Designing a minibinder for a Rhodoferax phosphate-binding protein

A phenylalanine on one of the target's helices is the most distinctive residue of this site. It lies near leucine, alanine and tryptophan side chains, with arginines close by. The target is the phosphate ABC transporter substrate-binding protein from Rhodoferax sp., or possibly one domain of it. All structures and outcomes here are computed predictions, and no binding has been measured.

Target sequence: MTCMSRICIGLLTSLLALGSGHADVFVIASSDAPLQMVDIKDVQSLYMGRRRALKVGGQVQATDLPRNHPLRELFYTQLTGMSVAQVNSYWARLLFSGQSTPPITMADESNMAAYLKRTPSALGYASGPPAPSSGLKVVMVLKSASDATQGNAP

The starting binder, 87 residues long: SKDEEAKRILDEIIALAEKLAEEVTNPDHKYKLGVLAELAKDAKTNEDRLEHATLIEGQIHRMMNPEDNETAKKIIAAVEELKKLLA

The predicted pose of the binder on its target:
């Protein structure tokens, strides 16, 4: 029970958990979008292909990032609790059945933001809140999981 | 290992599905093959791998007679190899 015990704590090495999902994800739309705020069930339904419209705002075009983008992984984890692999299996089954198509993939966050600005019926996400004058607004925040961090655990 | 071999076979199926998507001319078929191939890339378990391979195979049968296309024949054969591996 010495200072040496801190080494056991591959905690220091495991503190490379920079992708551990501590960051919020901001669900965004055009400032011109009729949506003000949406709830998580609505966003889940849109991104999982169960709905293409909301009670307010009508048809909504969901947008996505490329498969390897770390923000995409964080977004689906925070939105659904599912891994990207589980989301992909779900979409593959829907696409095979002909029931729905996945969200439109944008090349990166900048490309998504540009699309959203010109498309009031579109929905997307960002790693941070857009600037107030950017032409974008936040319609929901996906909060990072509250954790005591592994380092606080007894 | 069985897991590594299943991943290798699925990676082959994915590459062949992308090639087939380039060969087909129907825009709907091209899109569906491309999306199915992309979705398969994140499969983590052998159950997921078999599911994705089977869905790609099924889409090919909906689009064409596989005997009429060399790339499609290779995909079908690779799916059968995966099924045998995981049986």
């Amino acid at each position: 029970m010495t200072c040496m015990s801190r080494i056991c704590i591959g905690l220091l090495t495991s503190l490379l958990a920079l992708g551990s999902g501590h960051a919020d994800v901001f669900v965004i739309a055009s400032s011109d979008a009729p949506l003000q705020m949406v709830d998580i069930k609505d966003v889940q339904s849109l991104y999982m292909g169960r709905r293409r419209a909301l009670k307010v705002g009508g048809q909504v075009q969901a947008t996505d990032l490329p498969r390897n983008h770390p923000l995409r992984e964080l977004f689906y984890t925070q939105l659904t609790g599912m891994s990207v692999a589980q989301v992909n299996s779900y979409w593959a089954r829907l696409l095979f059945s002909g029931q729905s198509t996945p969200p439109i993939t944008m090349a990166d966050e900048s490309n998504m933001a540009a699309y959203l600005k010109r498309t009031p019926s579109a929905l997307g996400y960002a790693s941070g809140p857009p600037a107030p004058s950017s032409g974008l607004k936040v319609v929901m925040v996906l909060k990072s999981a509250s954790d005591a961090t592994q380092g606080n655990a007894p | 290992s069985k897991d590594e071999e299943a991943k290798r076979i699925l990676d082959e199926i994915i590459a062949l599905a992308e090639k087939l998507a380039e060969e087909v001319t129907n825009p709907d078929h091209k899109y569906k093959l491309g999306v199915l191939a992309e979705l398969a890339k994140d499969a983590k378990t052998n159950e997921d791998r078999l599911e994705h391979a089977t869905l790609i195979e099924g889409q090919i049968h909906r689009m064409m007679n596989p005997e009429d296309n060399e790339t499609a024949k290779k995909i079908i054969a690779a799916v059968e190899e995966l099924k045998k591996l995981l049986a």

The binder meets the target with its second and third helices and the loop between them. Each variant is made from the best design so far, called the parent sequence, and compared with it. Replacements are always in the binder.

1. What happens with L36F in helix 2 and K44P in the loop? Predicted affinity rises sharply. L36 rests against the target's A92 and L95, and the larger F36 keeps both while also reaching F96. K44 only grazes the target's A85, whereas P44 settles against it. Broader nonpolar contact and a stiffer loop could each help, but their shares cannot be separated. Both replacements enter the parent sequence.

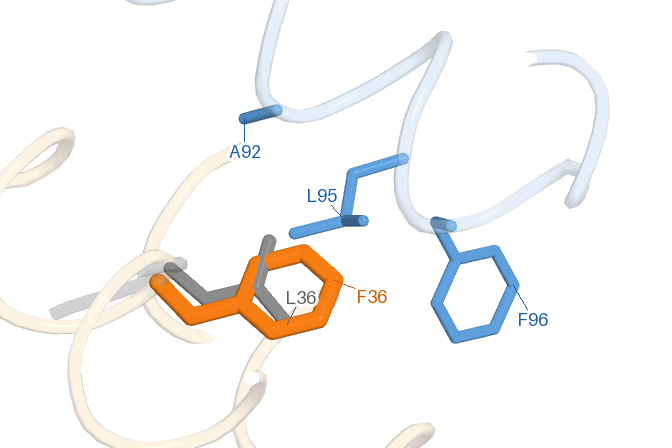
L36F beside A92, L95 and F96, with the old side chain in gray, the new one in orange and the target's residues in blue. Dashes in these pictures mark polar contacts in a single prediction; some don't hold up in repeat predictions, and the text doesn't count them.

2. How does R62I, in helix 3, fare? The modelled interaction gets much weaker. R62 lies against the target's F96 and hydrogen-bonds to its backbone. The shorter, nonpolar I62 holds no lasting contact with the target. The binder's Q59 now touches F96, apparently without making up the difference, and the parent sequence keeps R62.

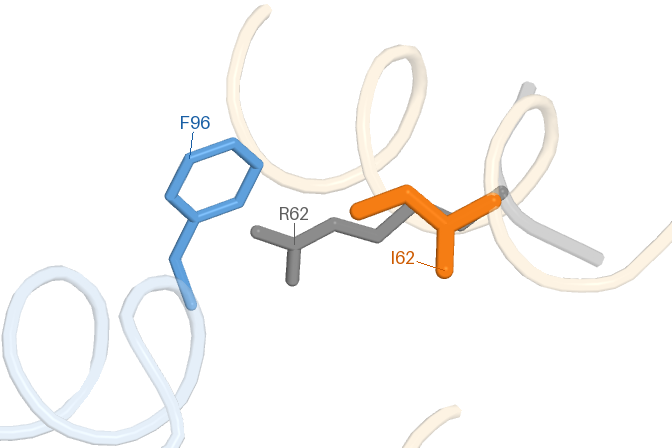
R62I with the target's F96.

3. What comes of pairing F36I in helix 2 with H52N in helix 3? The result is a large predicted loss. Of the target's A92, L95 and F96, I36 retains only F96, while N52 forms a hydrogen bond to the target's S89, which H52 merely brushes. The binder also shifts: its Y31 meets the target's L95, and its K32 and V35 meet F96, but V35 leaves the target's P102 and L39 leaves N88 and W91. The new fit seems poorer, though neither replacement can be blamed alone, and neither is kept.

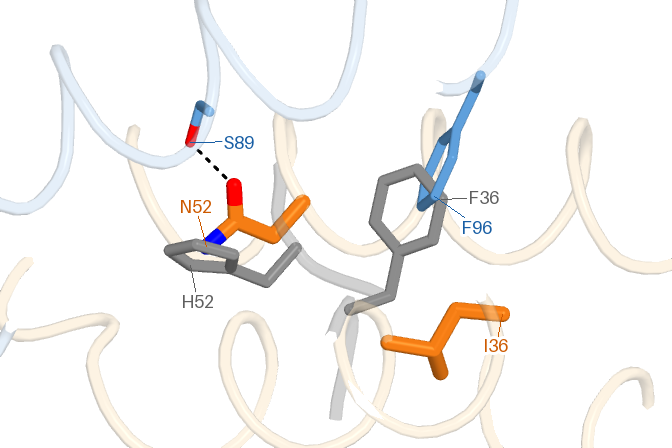
F36I and H52N with the target's S89 and F96, the old binder laid onto the new pose.

4. What does L39E do in helix 2? It is strongly disfavored by the calculation. L39 nestles against the target's N88, W91 and A92, and with glutamate there the binder can no longer be placed reliably. A likely reason is that a carboxylate gives up favorable contact with water to enter this largely nonpolar spot. L39 stays.

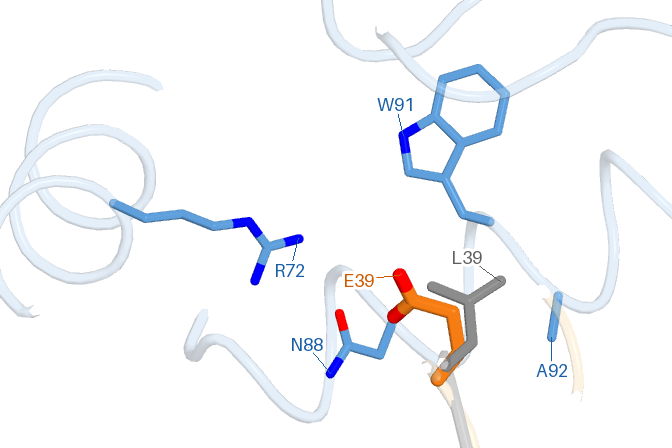
L39E laid onto the parent's pose, near the target's R72, N88, W91 and A92.

5. And E51L together with H52N, both in helix 3? This variant is predicted to bind far more weakly. E51 lies along the target's R93 and forms a salt bridge with it, while H52 lightly touches the target's N88, S89 and A92. The variant has no dependable pose from which to read new contacts. Leucine cannot pair with arginine's charge, which may matter, but H52N could contribute too. The parent sequence is unchanged.

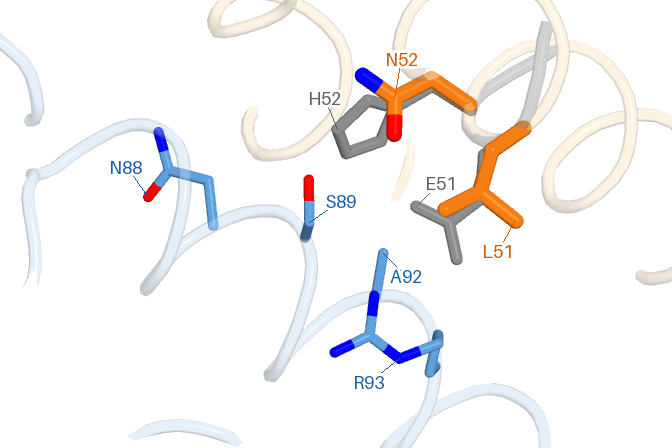
E51L and H52N laid onto the parent's pose, near the target's N88, S89, A92 and R93.

6. What is the effect of E51I by itself? Predicted affinity falls steeply. Isoleucine cannot make E51's salt bridge to the target's R93, and the binder's position becomes uncertain. Since H52 is untouched, a change at position 51 alone is enough for a large loss. This suggests that R93 needs an oppositely charged partner, so E51 remains.

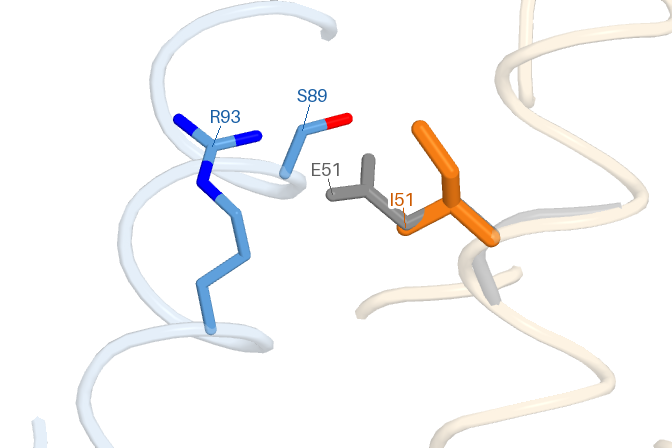
E51I laid onto the parent's pose, near the target's S89 and R93.

7. Where does A77E, in helix 4, leave the design? It brings a predicted gain. Neither alanine nor glutamate at this position is in sustained contact with the target, so the contacts do not explain the result. An effect on the binder's own fold or overall charge is possible but unproven. E77 joins F36 and P44 in the parent sequence.

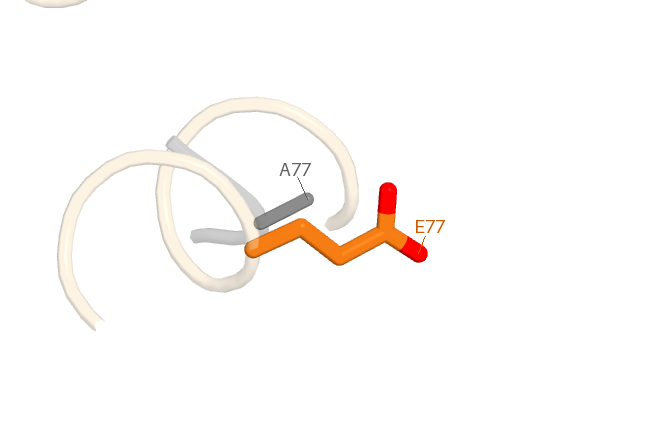
A77E, with no target residue close enough to be drawn.

8. How does the design respond to R62M in helix 3? The modelled interaction becomes much weaker. Methionine still lies against the target's F96, but its side chain cannot donate arginine's hydrogen bond to the F96 backbone. Both I62 and M62 lack that bond and the positive charge, which suggests that nonpolar contact is not enough here. R62 is retained.

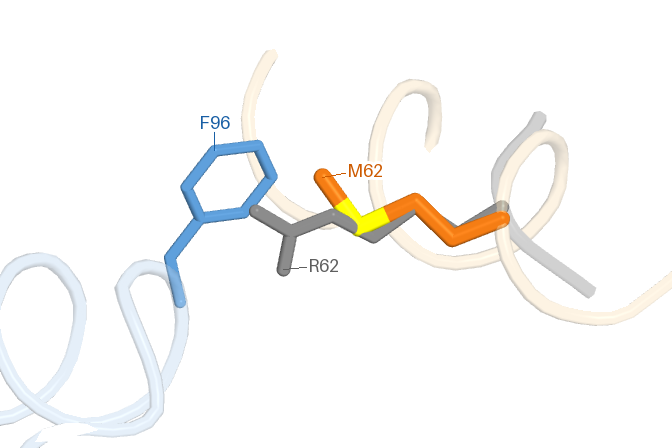
R62M with the target's F96.

9. What follows from D42H in the loop and D48W in helix 3? The calculation strongly disfavors the pair. D42 forms a salt bridge with the target's R67, while D48 only skims the target's A85 and S89. No reliable pose emerges for the variant. Histidine removes an acidic partner for R67, and tryptophan may be too bulky for its place, so either or both could be responsible. Both aspartates stay.

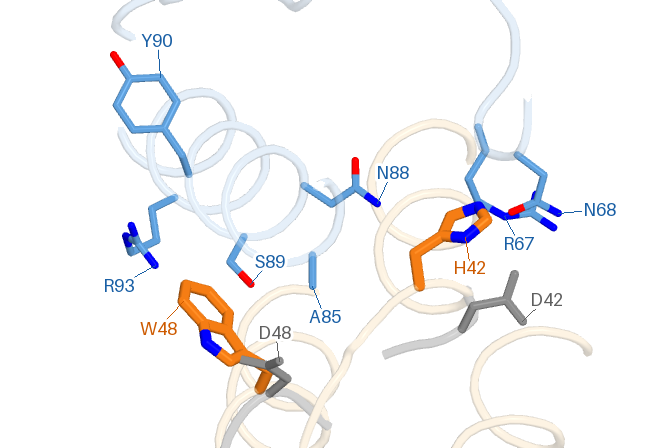
D48W and D42H laid onto the parent's pose, near the target's R67, N68, A85, N88, S89, Y90 and R93.

10. What about E38Y in helix 2 combined with E51Y in helix 3? Predicted affinity drops a long way. E38 makes a salt bridge with the target's R67, as E51 does with R93, and the tyrosine variant cannot be positioned with confidence. Aromatic rings can stack on arginine, but these do not appear to stand in for the two charge pairs. The cost of each is unknown, and neither is carried forward.

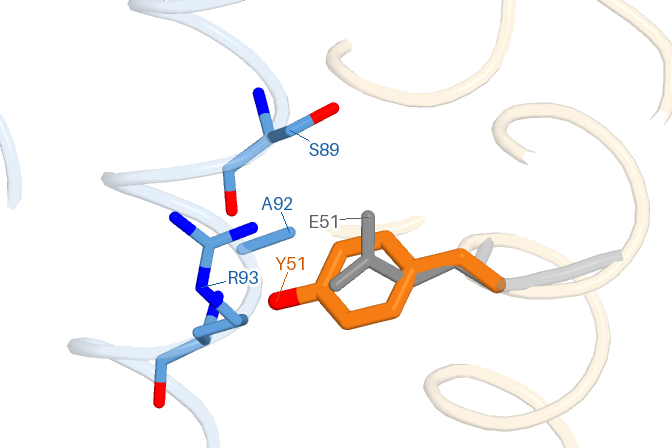
E51Y laid onto the parent's pose, near the target's S89, A92 and R93.

11. What does K41E change in the loop? It gives a large predicted loss. K41 rests against the target's R67 despite their shared positive charge, so glutamate might look like the more natural neighbor. Yet E41 leaves R67 and only grazes the target's N68, and the binder's E38 loses its salt bridge to R67. Lysine may help arrange this cluster, or another acid near E38 and D42 may disturb it. K41 is kept.

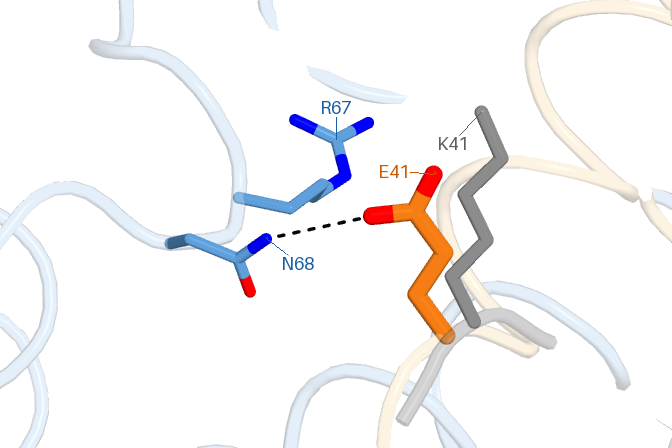
K41E with the target's R67 and N68.

12. How do L39R in helix 2 and L55K in helix 3 work out together? The design is predicted to bind much more weakly. L39 covers the target's N88, W91 and A92, and L55 covers A92, R93 and F96. With both replaced, no trustworthy pose is found. Positive charges probably suit this nonpolar center poorly, particularly beside R93, although the two effects are not separated. Both leucines remain.

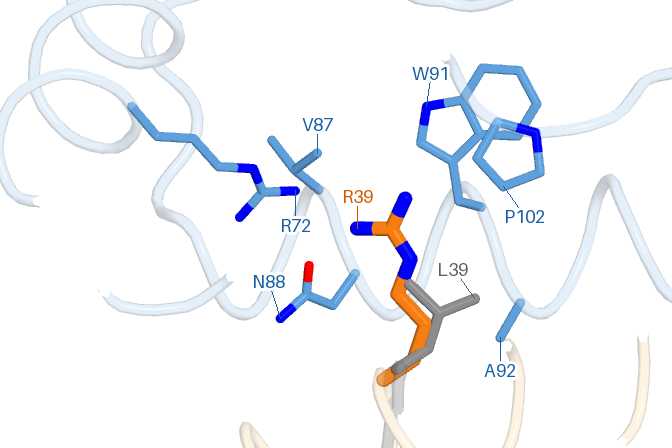
L39R laid onto the parent's pose, near the target's R72, V87, N88, W91, A92 and P102.

13. What results from E38K in helix 2? Predicted affinity falls sharply. The replacement puts a positive charge where E38 forms its salt bridge with the target's R67, and the binder's placement is left in doubt. Lost attraction, perhaps with added repulsion, is the likely cause. The parent sequence keeps E38.

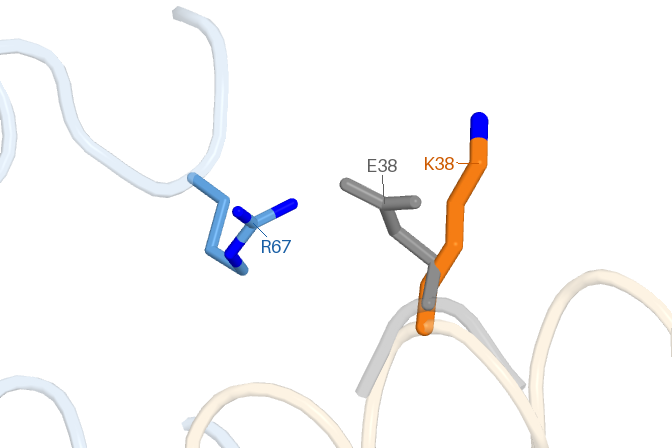
E38K laid onto the parent's pose, near the target's R67.

14. How is Y31T, in helix 2, received? It is heavily disfavored by the calculation. The Y31 ring leans on T101 in a loop of the target, whereas the much smaller threonine makes no persistent contact. This edge of the interface seems to need a side chain with enough reach, and Y31 stays.

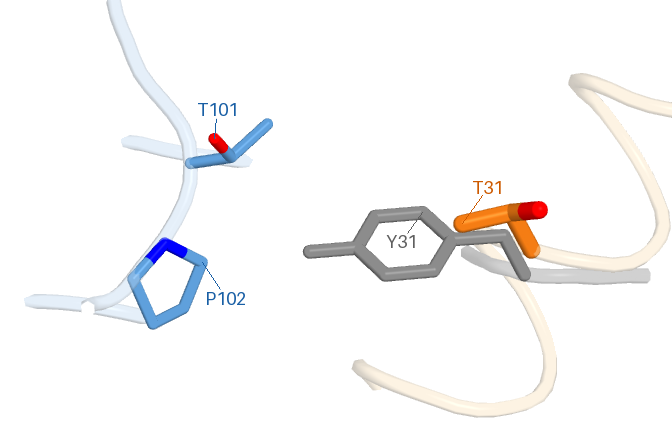
Y31T with the target's T101 and P102.

15. What happens when F36W and L39F are combined in helix 2? The modelled interaction gets far weaker. F36 fits against the target's A92, L95 and F96, and L39 against N88, W91 and A92. The variant's pose is too uncertain to give new contacts. Both replacements add bulk on neighboring helical turns, so crowding is plausible, though it cannot be assigned to either one. Neither is adopted.

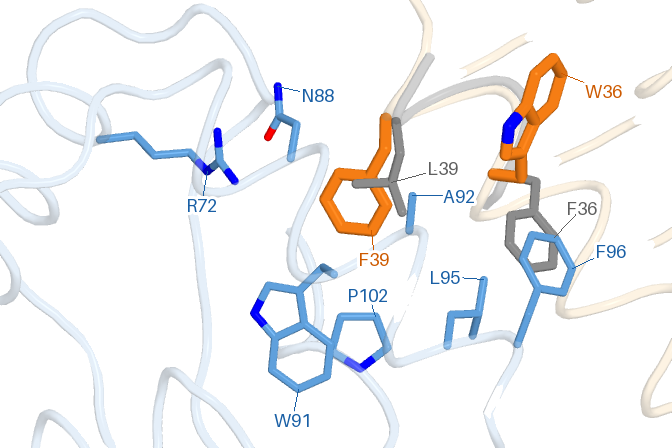
L39F and F36W laid onto the parent's pose, near the target's R72, N88, W91, A92, L95, F96 and P102.

The best design overall is variant 7, which carries L36F, K44P and A77E. It has a confidently modelled interface and is predicted to bind much more tightly than the starting binder.

Final sequence: SKDEEAKRILDEIIALAEKLAEEVTNPDHKYKLGVFAELAKDAPTNEDRLEHATLIEGQIHRMMNPEDNETAKKIIEAVEELKKLLA

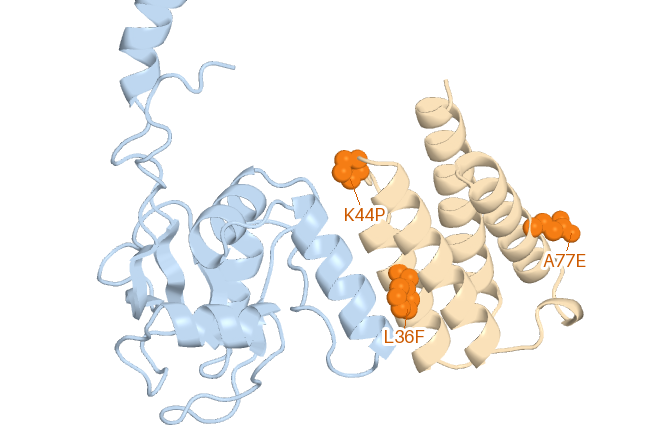
The whole final complex, with the target in pale blue, the binder in pale orange and the side chains that differ from the start as orange spheres.

The predictions favor a fitted nonpolar center, with the binder's F36, L39 and L55 covering the target's W91, A92, L95 and F96. The binder's K32 and V35 also touch L95, though neither is varied here. P44, against the target's A85, is favored jointly with F36, and E77 is favored without an evident contact.

Around that center, the predictions favor acids facing the target's arginines: E38 and D42 toward R67, with K41 alongside, and E51 toward R93. The evidence is most direct for E38 and E51, since D42 is changed only in a pair. They also favor arginine at binder position 62, able to hydrogen-bond to the target's F96 backbone, and a large side chain such as Y31 to reach the target's T101. They argue against putting charge in the center, enlarging positions 36 and 39 together, removing the salt-bridging acids, or reversing K41's charge just because it sits beside an arginine.